# Designing a minibinder for ribosome-binding factor A

Our target is ribosome-binding factor A from Micrococcaceae, or possibly one domain of it: MADSARAAKLAQRIKVVVAQALGKVVKDPRVEAITVTDARVTNDLQHATIYYTVLGEDEAKTDAAVALEKSKGVLRKEVGRNLTVRLTPTLEFVADEIPVNASNLEALLRVAKAKDAEVAALAQGKDFAGEADPYKHDEEEEDA

We start from this 64-residue minibinder: SSAEKLDAIEDAIKYASKLKNEKDRSGAFNKIYFFLRFFIQGDYANALKWFNATMEYLAKVKAQ

The predicted pose of the binder on its target:
């Protein structure tokens, strides 16, 4: 049973399509500051929630929300064109706003530093185990 | 480098924590949060955007 996996796969596709459409199809310059951060789709595949954040201050956030509401129809049409689903999910846009304090940031910084150190240690302490291709590719044609 | 950016963010957290203006502090904290979230997820393109946004924001706050 993979209904939640199907919803997650569709959500990921919608996230990509909406992010691309904001840069290509929507002409309102107020969407340029928008970054799509997540998407979720209901298990019946009929409703999508797009989470976003805005590079900028409160005015840019207000402008982005207005621009998204005005562009919702265009964005939903673009989603429908880029997916092979019979019913295009409805779109809802929710600002990804989380109250953040110094303790939350310090905890996240520790996680980020640990990941960075792990990546660095793997790059130095372990040789890449790449192997030469044991097959040469099919015959290469010479010019002519 | 990623290590240099993480060190700069550590300094940014310390600086922003001492800001007395709540709006300036909250604005900085939110930008730092999205940098760290994207960095941990491995989305380095978005992490870079939010790193730059953090540094620009704090530069404006310092100039006031």
């Amino acid at each position: 049973m993979a209904d939640s996996a199907r919803a997650a796969k569709l959500a990921q596709r919608i996230k990509v399509v909406v992010a691309q459409a904001l840069g290509k199809v929507v002409k309102d310059p107020r969407v340029e500051a928008i970054t799509v951060t997540d998407a979720r789709v209901t298990n019946d595949l009929q409703h999508a929630t797009i989470y976003y954040t805005v590079l900028g201050e409160d005015e840019a956030k207000t402008d982005a929300a207005v621009a998204l509401e005005k562009s919702k129809g265009v964005l939903r049409k673009e989603v429908g064109r880029n997916l092979t689903v019979r019913l295009t999910p409805t779109l809802e846009f929710v600002a990804d706003e989380i109250p953040v304090n110094a303790s939350n940031l310090e905890a996240l910084l520790r996680v980020a530093k640990a990941k960075d150190a792990e990546v660095a240690a793997l790059a130095q302490g372990k040789d890449f185990a790449g192997e030469a291709d044991p097959y040469k590719h099919d015959e290469e044609e010479e010019d002519a | 480098s990623s290590a240099e950016k993480l060190d700069a963010i550590e300094d940014a957290i310390k600086y922003a924590s001492k800001l007395k203006n709540e709006k300036d502090r909250s604005g900085a904290f939110n930008k730092i949060y999205f940098f760290l979230r994207f960095f941990i997820q491995g989305d380095y393109a978005n992490a870079l955007k939010w790193f730059n946004a953090t540094m620009e924001y704090l530069a404006k706050v310092k100039a006031q």

Let's look at the site. The binder has three helices. The first two lie against a target helix, whose L105, L108, L109 and A112 offer a hydrophobic surface beside the charged K113 and D116. The second and third reach the target's strands, around T35 and T53, and the loop carrying L55.

Nothing here is measured in a lab: the structures are computed, and each effect is judged from a prediction of the interface. Every design mutates the best design so far and is compared with it.

## F39→W and K49→S

For F39→W with K49→S, the predicted outcome is no change in affinity. On helix 2, F39 rests against target A112 and D116, while tryptophan keeps only A112. On helix 3, lysine and serine alike just graze target L55. We keep the starting design.

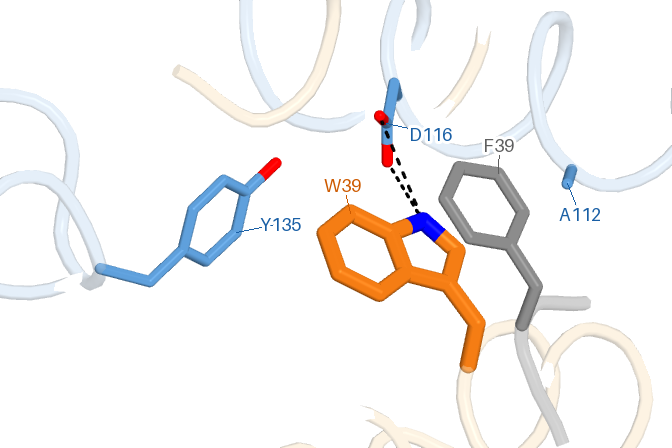
F39→W beside target A112, D116 and Y135, with the old side chain gray, the new one orange and target residues blue. Here and below, any dashes link polar atoms that lie close in one sampled model; the text counts only contacts that most of the models share.

## K31→R

The K31→R variant should bind about as well as the starting design. K31, on helix 2, forms a salt bridge with target E57. Arginine keeps the charge but only brushes target L55 and G56. Other contacts shift both ways, so the bridge may be dispensable or its loss offset. Lysine stays.

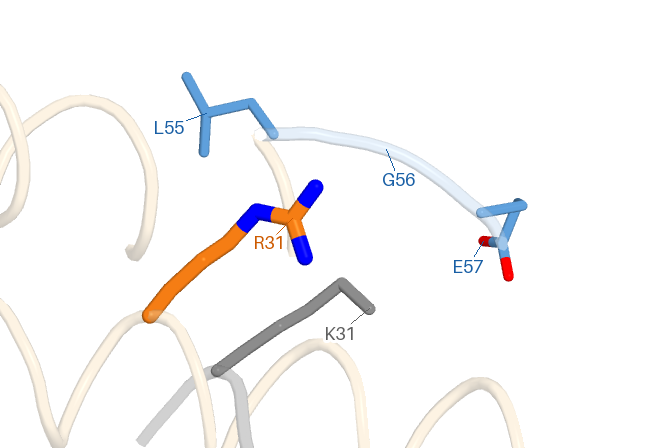
K31→R with target L55, G56 and E57.

## Y57→F

With Y57→F, we predict no gain and no loss. This helix 3 tyrosine lies against target E57. Without the hydroxyl, the ring hardly reaches it, and the binder's K31 loses its bridge too. E57 seems to contribute little, and we leave the tyrosine.

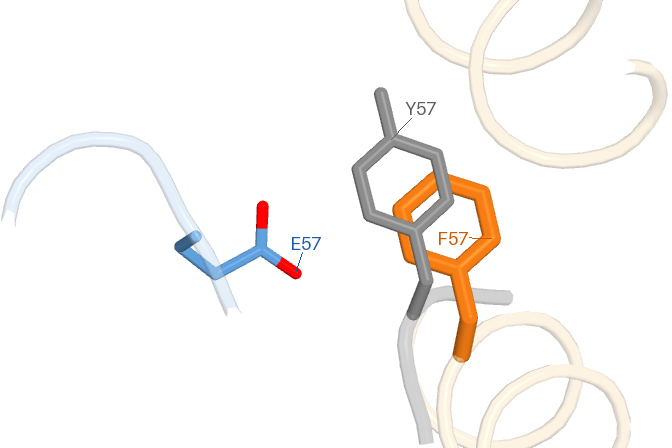
Y57→F with target E57.

## I9→F and E10→Y

For predicted binding, I9→F with E10→Y is harmful, and we discard it. Both sit on helix 1. Position 9 skims target L109 before and after. Tyrosine preserves E10's packing on L109 but cannot make its salt bridge to target K113. The lost charge or the added aromatic bulk could be responsible.

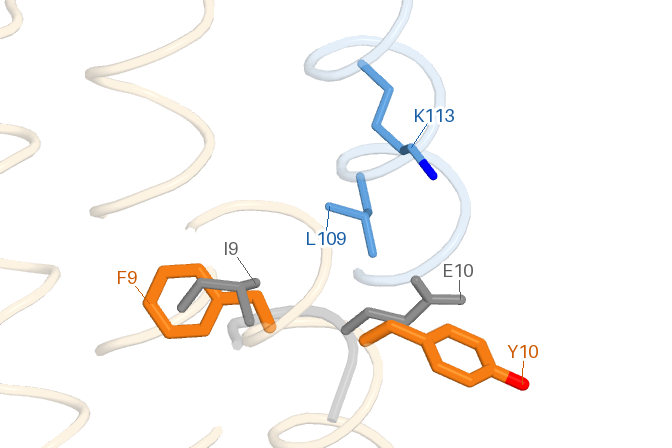
E10→Y and I9→F with target L109 and K113.

## K31→N

For K31→N, the prediction is unchanged affinity. The short, neutral asparagine gives up the bridge to target E57 and only grazes target L55, while the binder's A53 settles against that leucine. Again the bridge looks optional. We don't carry this forward.

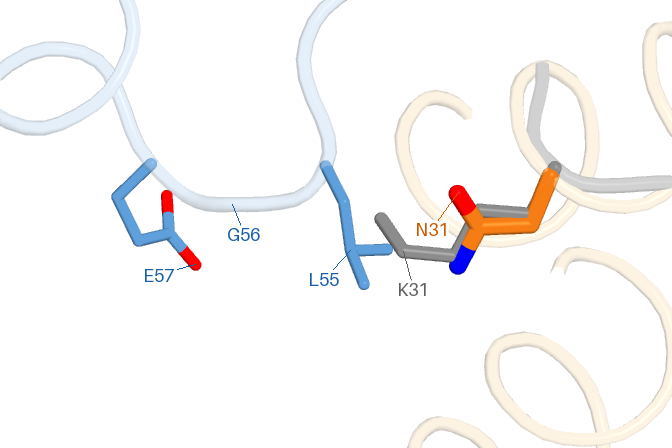
K31→N with target L55, G56 and E57.

## E10→A and F38→Y

The E10→A, F38→Y variant should bind as well as the best design so far. Alanine loses the bridge to target K113 and most contact with target L109. On helix 2, tyrosine loses F38's packing on target T35. The binder also shifts, breaking R37's bridge to target D96. These losses don't explain an even result, but they caution against blaming the earlier setback on E10's charge alone. Neither mutation is kept.

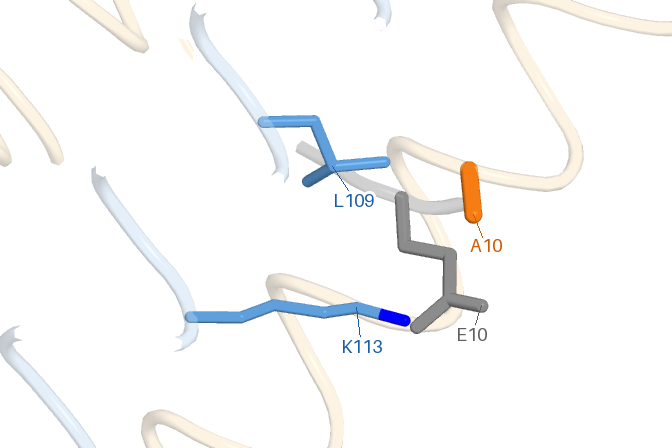
E10→A with target L109 and K113.

## S17→H

S17→H is expected to make no difference to binding. On helix 1, serine scarcely reaches target A102, and the larger histidine rests against it. An added contact, then, need not bring a predicted gain. Serine stays.

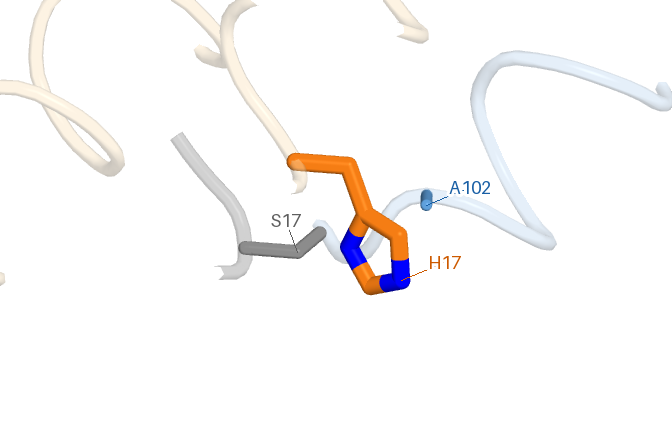
S17→H with target A102.

## F39→M

For modelled binding, F39→M is inconsequential. Where the ring lies against target A112 and D116, flexible methionine touches them and target K115 only lightly. This position seems to tolerate different large hydrophobic residues. We still have our starting design.

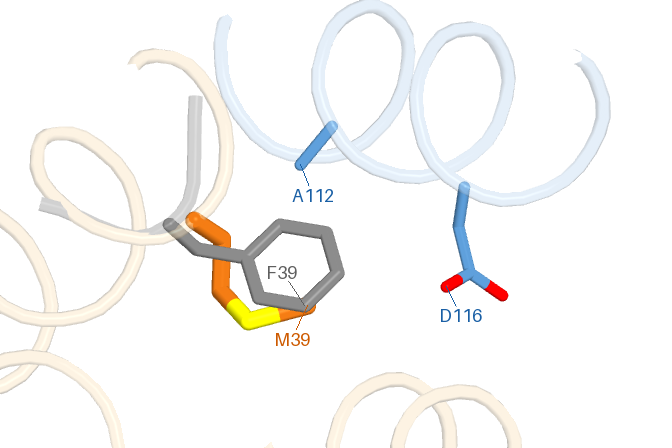
F39→M with target A112 and D116.

## N46→L

For N46→L, the predicted outcome is a gain of affinity. On helix 3, asparagine barely reaches target T35, whereas leucine packs against it, plausibly covering the threonine's methyl group. The binder's A53 also meets target L55, while the contacts with target E57 disappear. This becomes the best design so far.

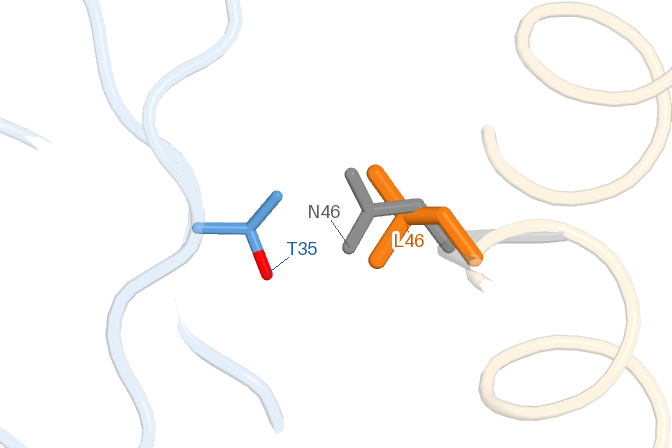
N46→L with target T35.

## S1→M and L46→V

The S1→M, L46→V variant should bind less tightly than the best design so far. The binder's first residue has no lasting target contact in either form. Valine, shorter than leucine, loses target T35. That is the likelier cause, though the mutations aren't separated. We keep S1 and L46.

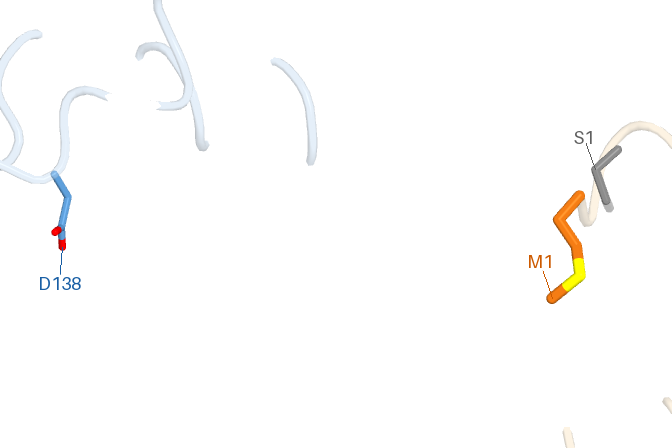
S1→M with target D138.

## A45→R and L48→W

A45→R with L48→W is predicted to bind worse, so we drop it. Neither helix 3 position holds a steady target contact here, before or after. Nearby, the binder's K49 stops packing on target L55. The bigger side chains may disturb the helix indirectly, but the contacts don't settle it.

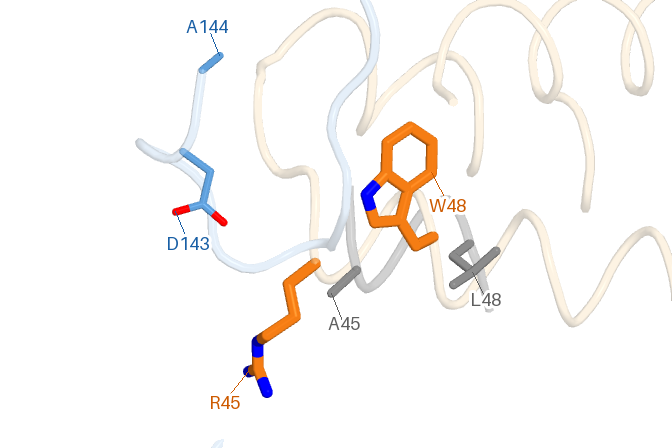
L48→W and A45→R with target D143 and A144.

## W50→F

For predicted binding, W50→F is beneficial. The helix 3 tryptophan lies against target T53 and L55. Phenylalanine keeps both and adds target T35, suggesting that the smaller ring fits this surface better. We carry F50 forward alongside L46.

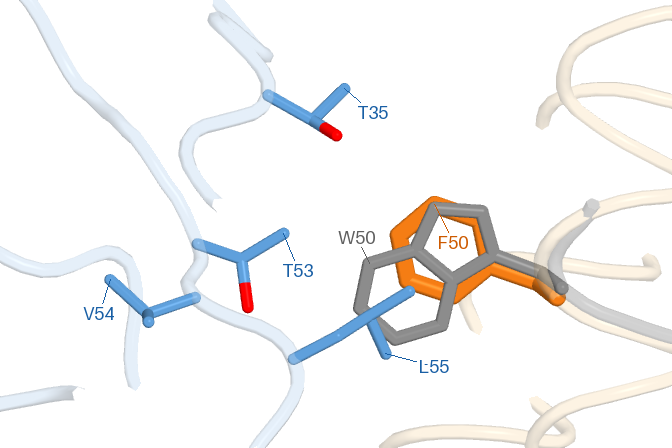
W50→F with target T35, T53, V54 and L55.

## N30→D and L46→N

For N30→D with L46→N, we predict higher affinity. On helix 2, position 30 gains a negative charge but still just brushes target I98 and V100. With F50 present, L46 only grazes target T35, and the restored asparagine lightly touches T35, V36 and A144 of the target. The binder's K23 loses a bridge to target D58.

These contacts don't explain the gain, and we cannot credit either mutation alone. Both go forward with F50.

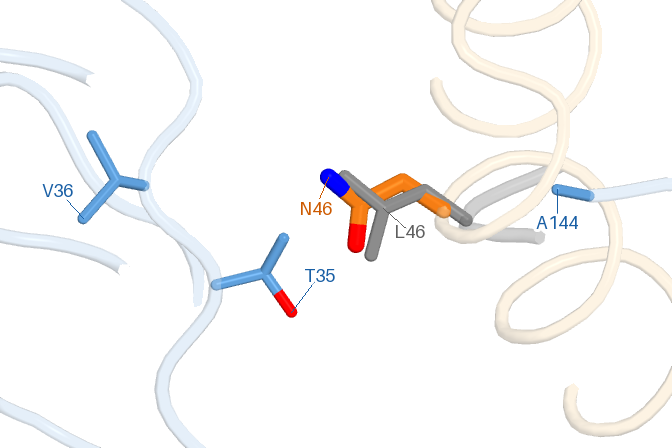
L46→N with target T35, V36 and A144.

## K31→L and N46→L

The K31→L, N46→L variant should bind more weakly than the best design so far. K31 now packs on target L55, which leucine hardly reaches. L46 regains packing on target T35, but the binder's A53 leaves L55 and its D7 loses a bridge to target K113. Either mutation could be responsible, so leucine's earlier benefit at 46 may depend on its surroundings. We keep neither.

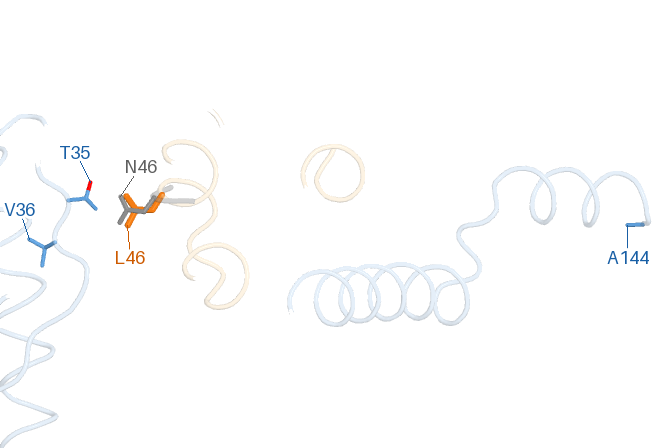
N46→L with target T35, V36 and A144.

## K5→R and F50→W

K5→R with F50→W is predicted to bind far worse, and we drop it. On helix 1, arginine loses K5's faint contact with target D143. Tryptophan loses target T35, and the binder's K31 and K49 no longer pack on target L55. Given our earlier comparison of these rings, tryptophan is the main suspect, though arginine may contribute.

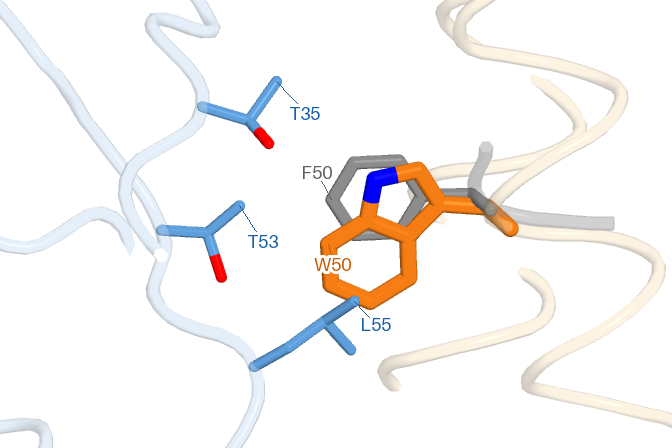
F50→W with target T35, T53 and L55.

## K5→Q

For computed binding, K5→Q makes little difference. Glutamine also loses the touch on target D143, and the bridge from binder D7 to target K113 goes too. K5's contact thus seems an unlikely explanation for the previous large drop. Lysine stays.

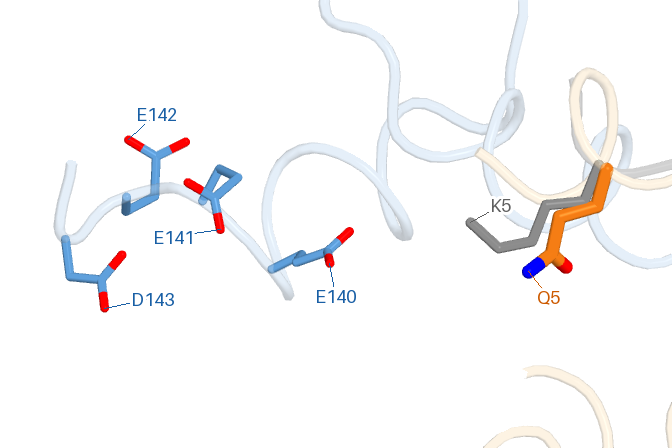
K5→Q with target E140, E141, E142 and D143.

## K49→V

For K49→V, the predicted outcome is a loss of affinity. K49 now hydrogen-bonds to target T35 and packs on target L55. Short, nonpolar valine cannot make that bond and only skims the leucine. Serine was probably tolerated earlier because K49 was then hardly engaged. We keep lysine.

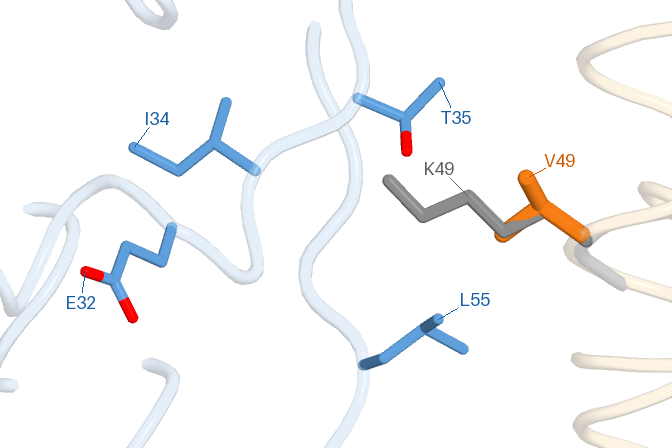
K49→V with target E32, I34, T35 and L55.

## The best design

Our best design overall comes from the N30→D, L46→N step: SSAEKLDAIEDAIKYASKLKNEKDRSGAFDKIYFFLRFFIQGDYANALKFFNATMEYLAKVKAQ

It differs from the start only by N30→D and W50→F, yet its predicted binding is far better, with a confidently modelled interface.

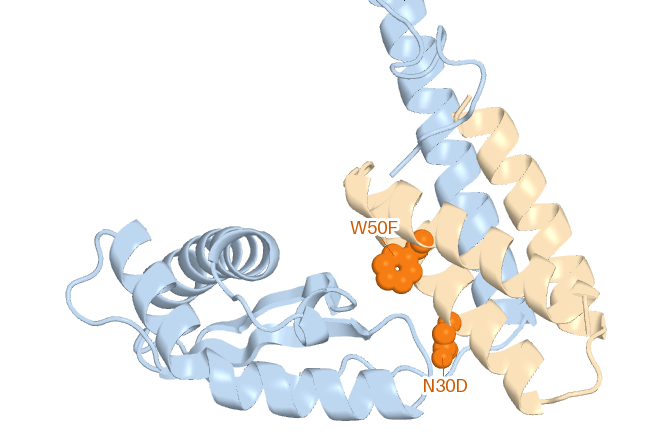
The final complex, with the target pale blue, the binder pale orange and side chains that differ from the start as orange spheres.

## What this target wants

The predictions favor hydrophobic cover along the target's L105, L108, L109 and A112, supplied by binder L6, I13, F29, I32, Y33, L36, F39 and I40. Around it, binder D7 and E10 pair with target K113, and binder R37 with target D96. Binder Y44 and L48 meet the target's tail. Most of these positions are never varied, so their roles rest on modelled contacts.

Our clearest evidence concerns target T35, T53 and L55. Here the predictions favor phenylalanine at binder position 50 and, at 49, a long side chain that both packs and hydrogen-bonds, like lysine. They also favor D30 with N46, as a pair. Reaching target E57 appears optional.

They disfavor tryptophan at 50 and valine at 49, and, less certainly because the mutations come in pairs, valine at 46, leucine at 31, and extra bulk at 9 and 10 or at 45 and 48.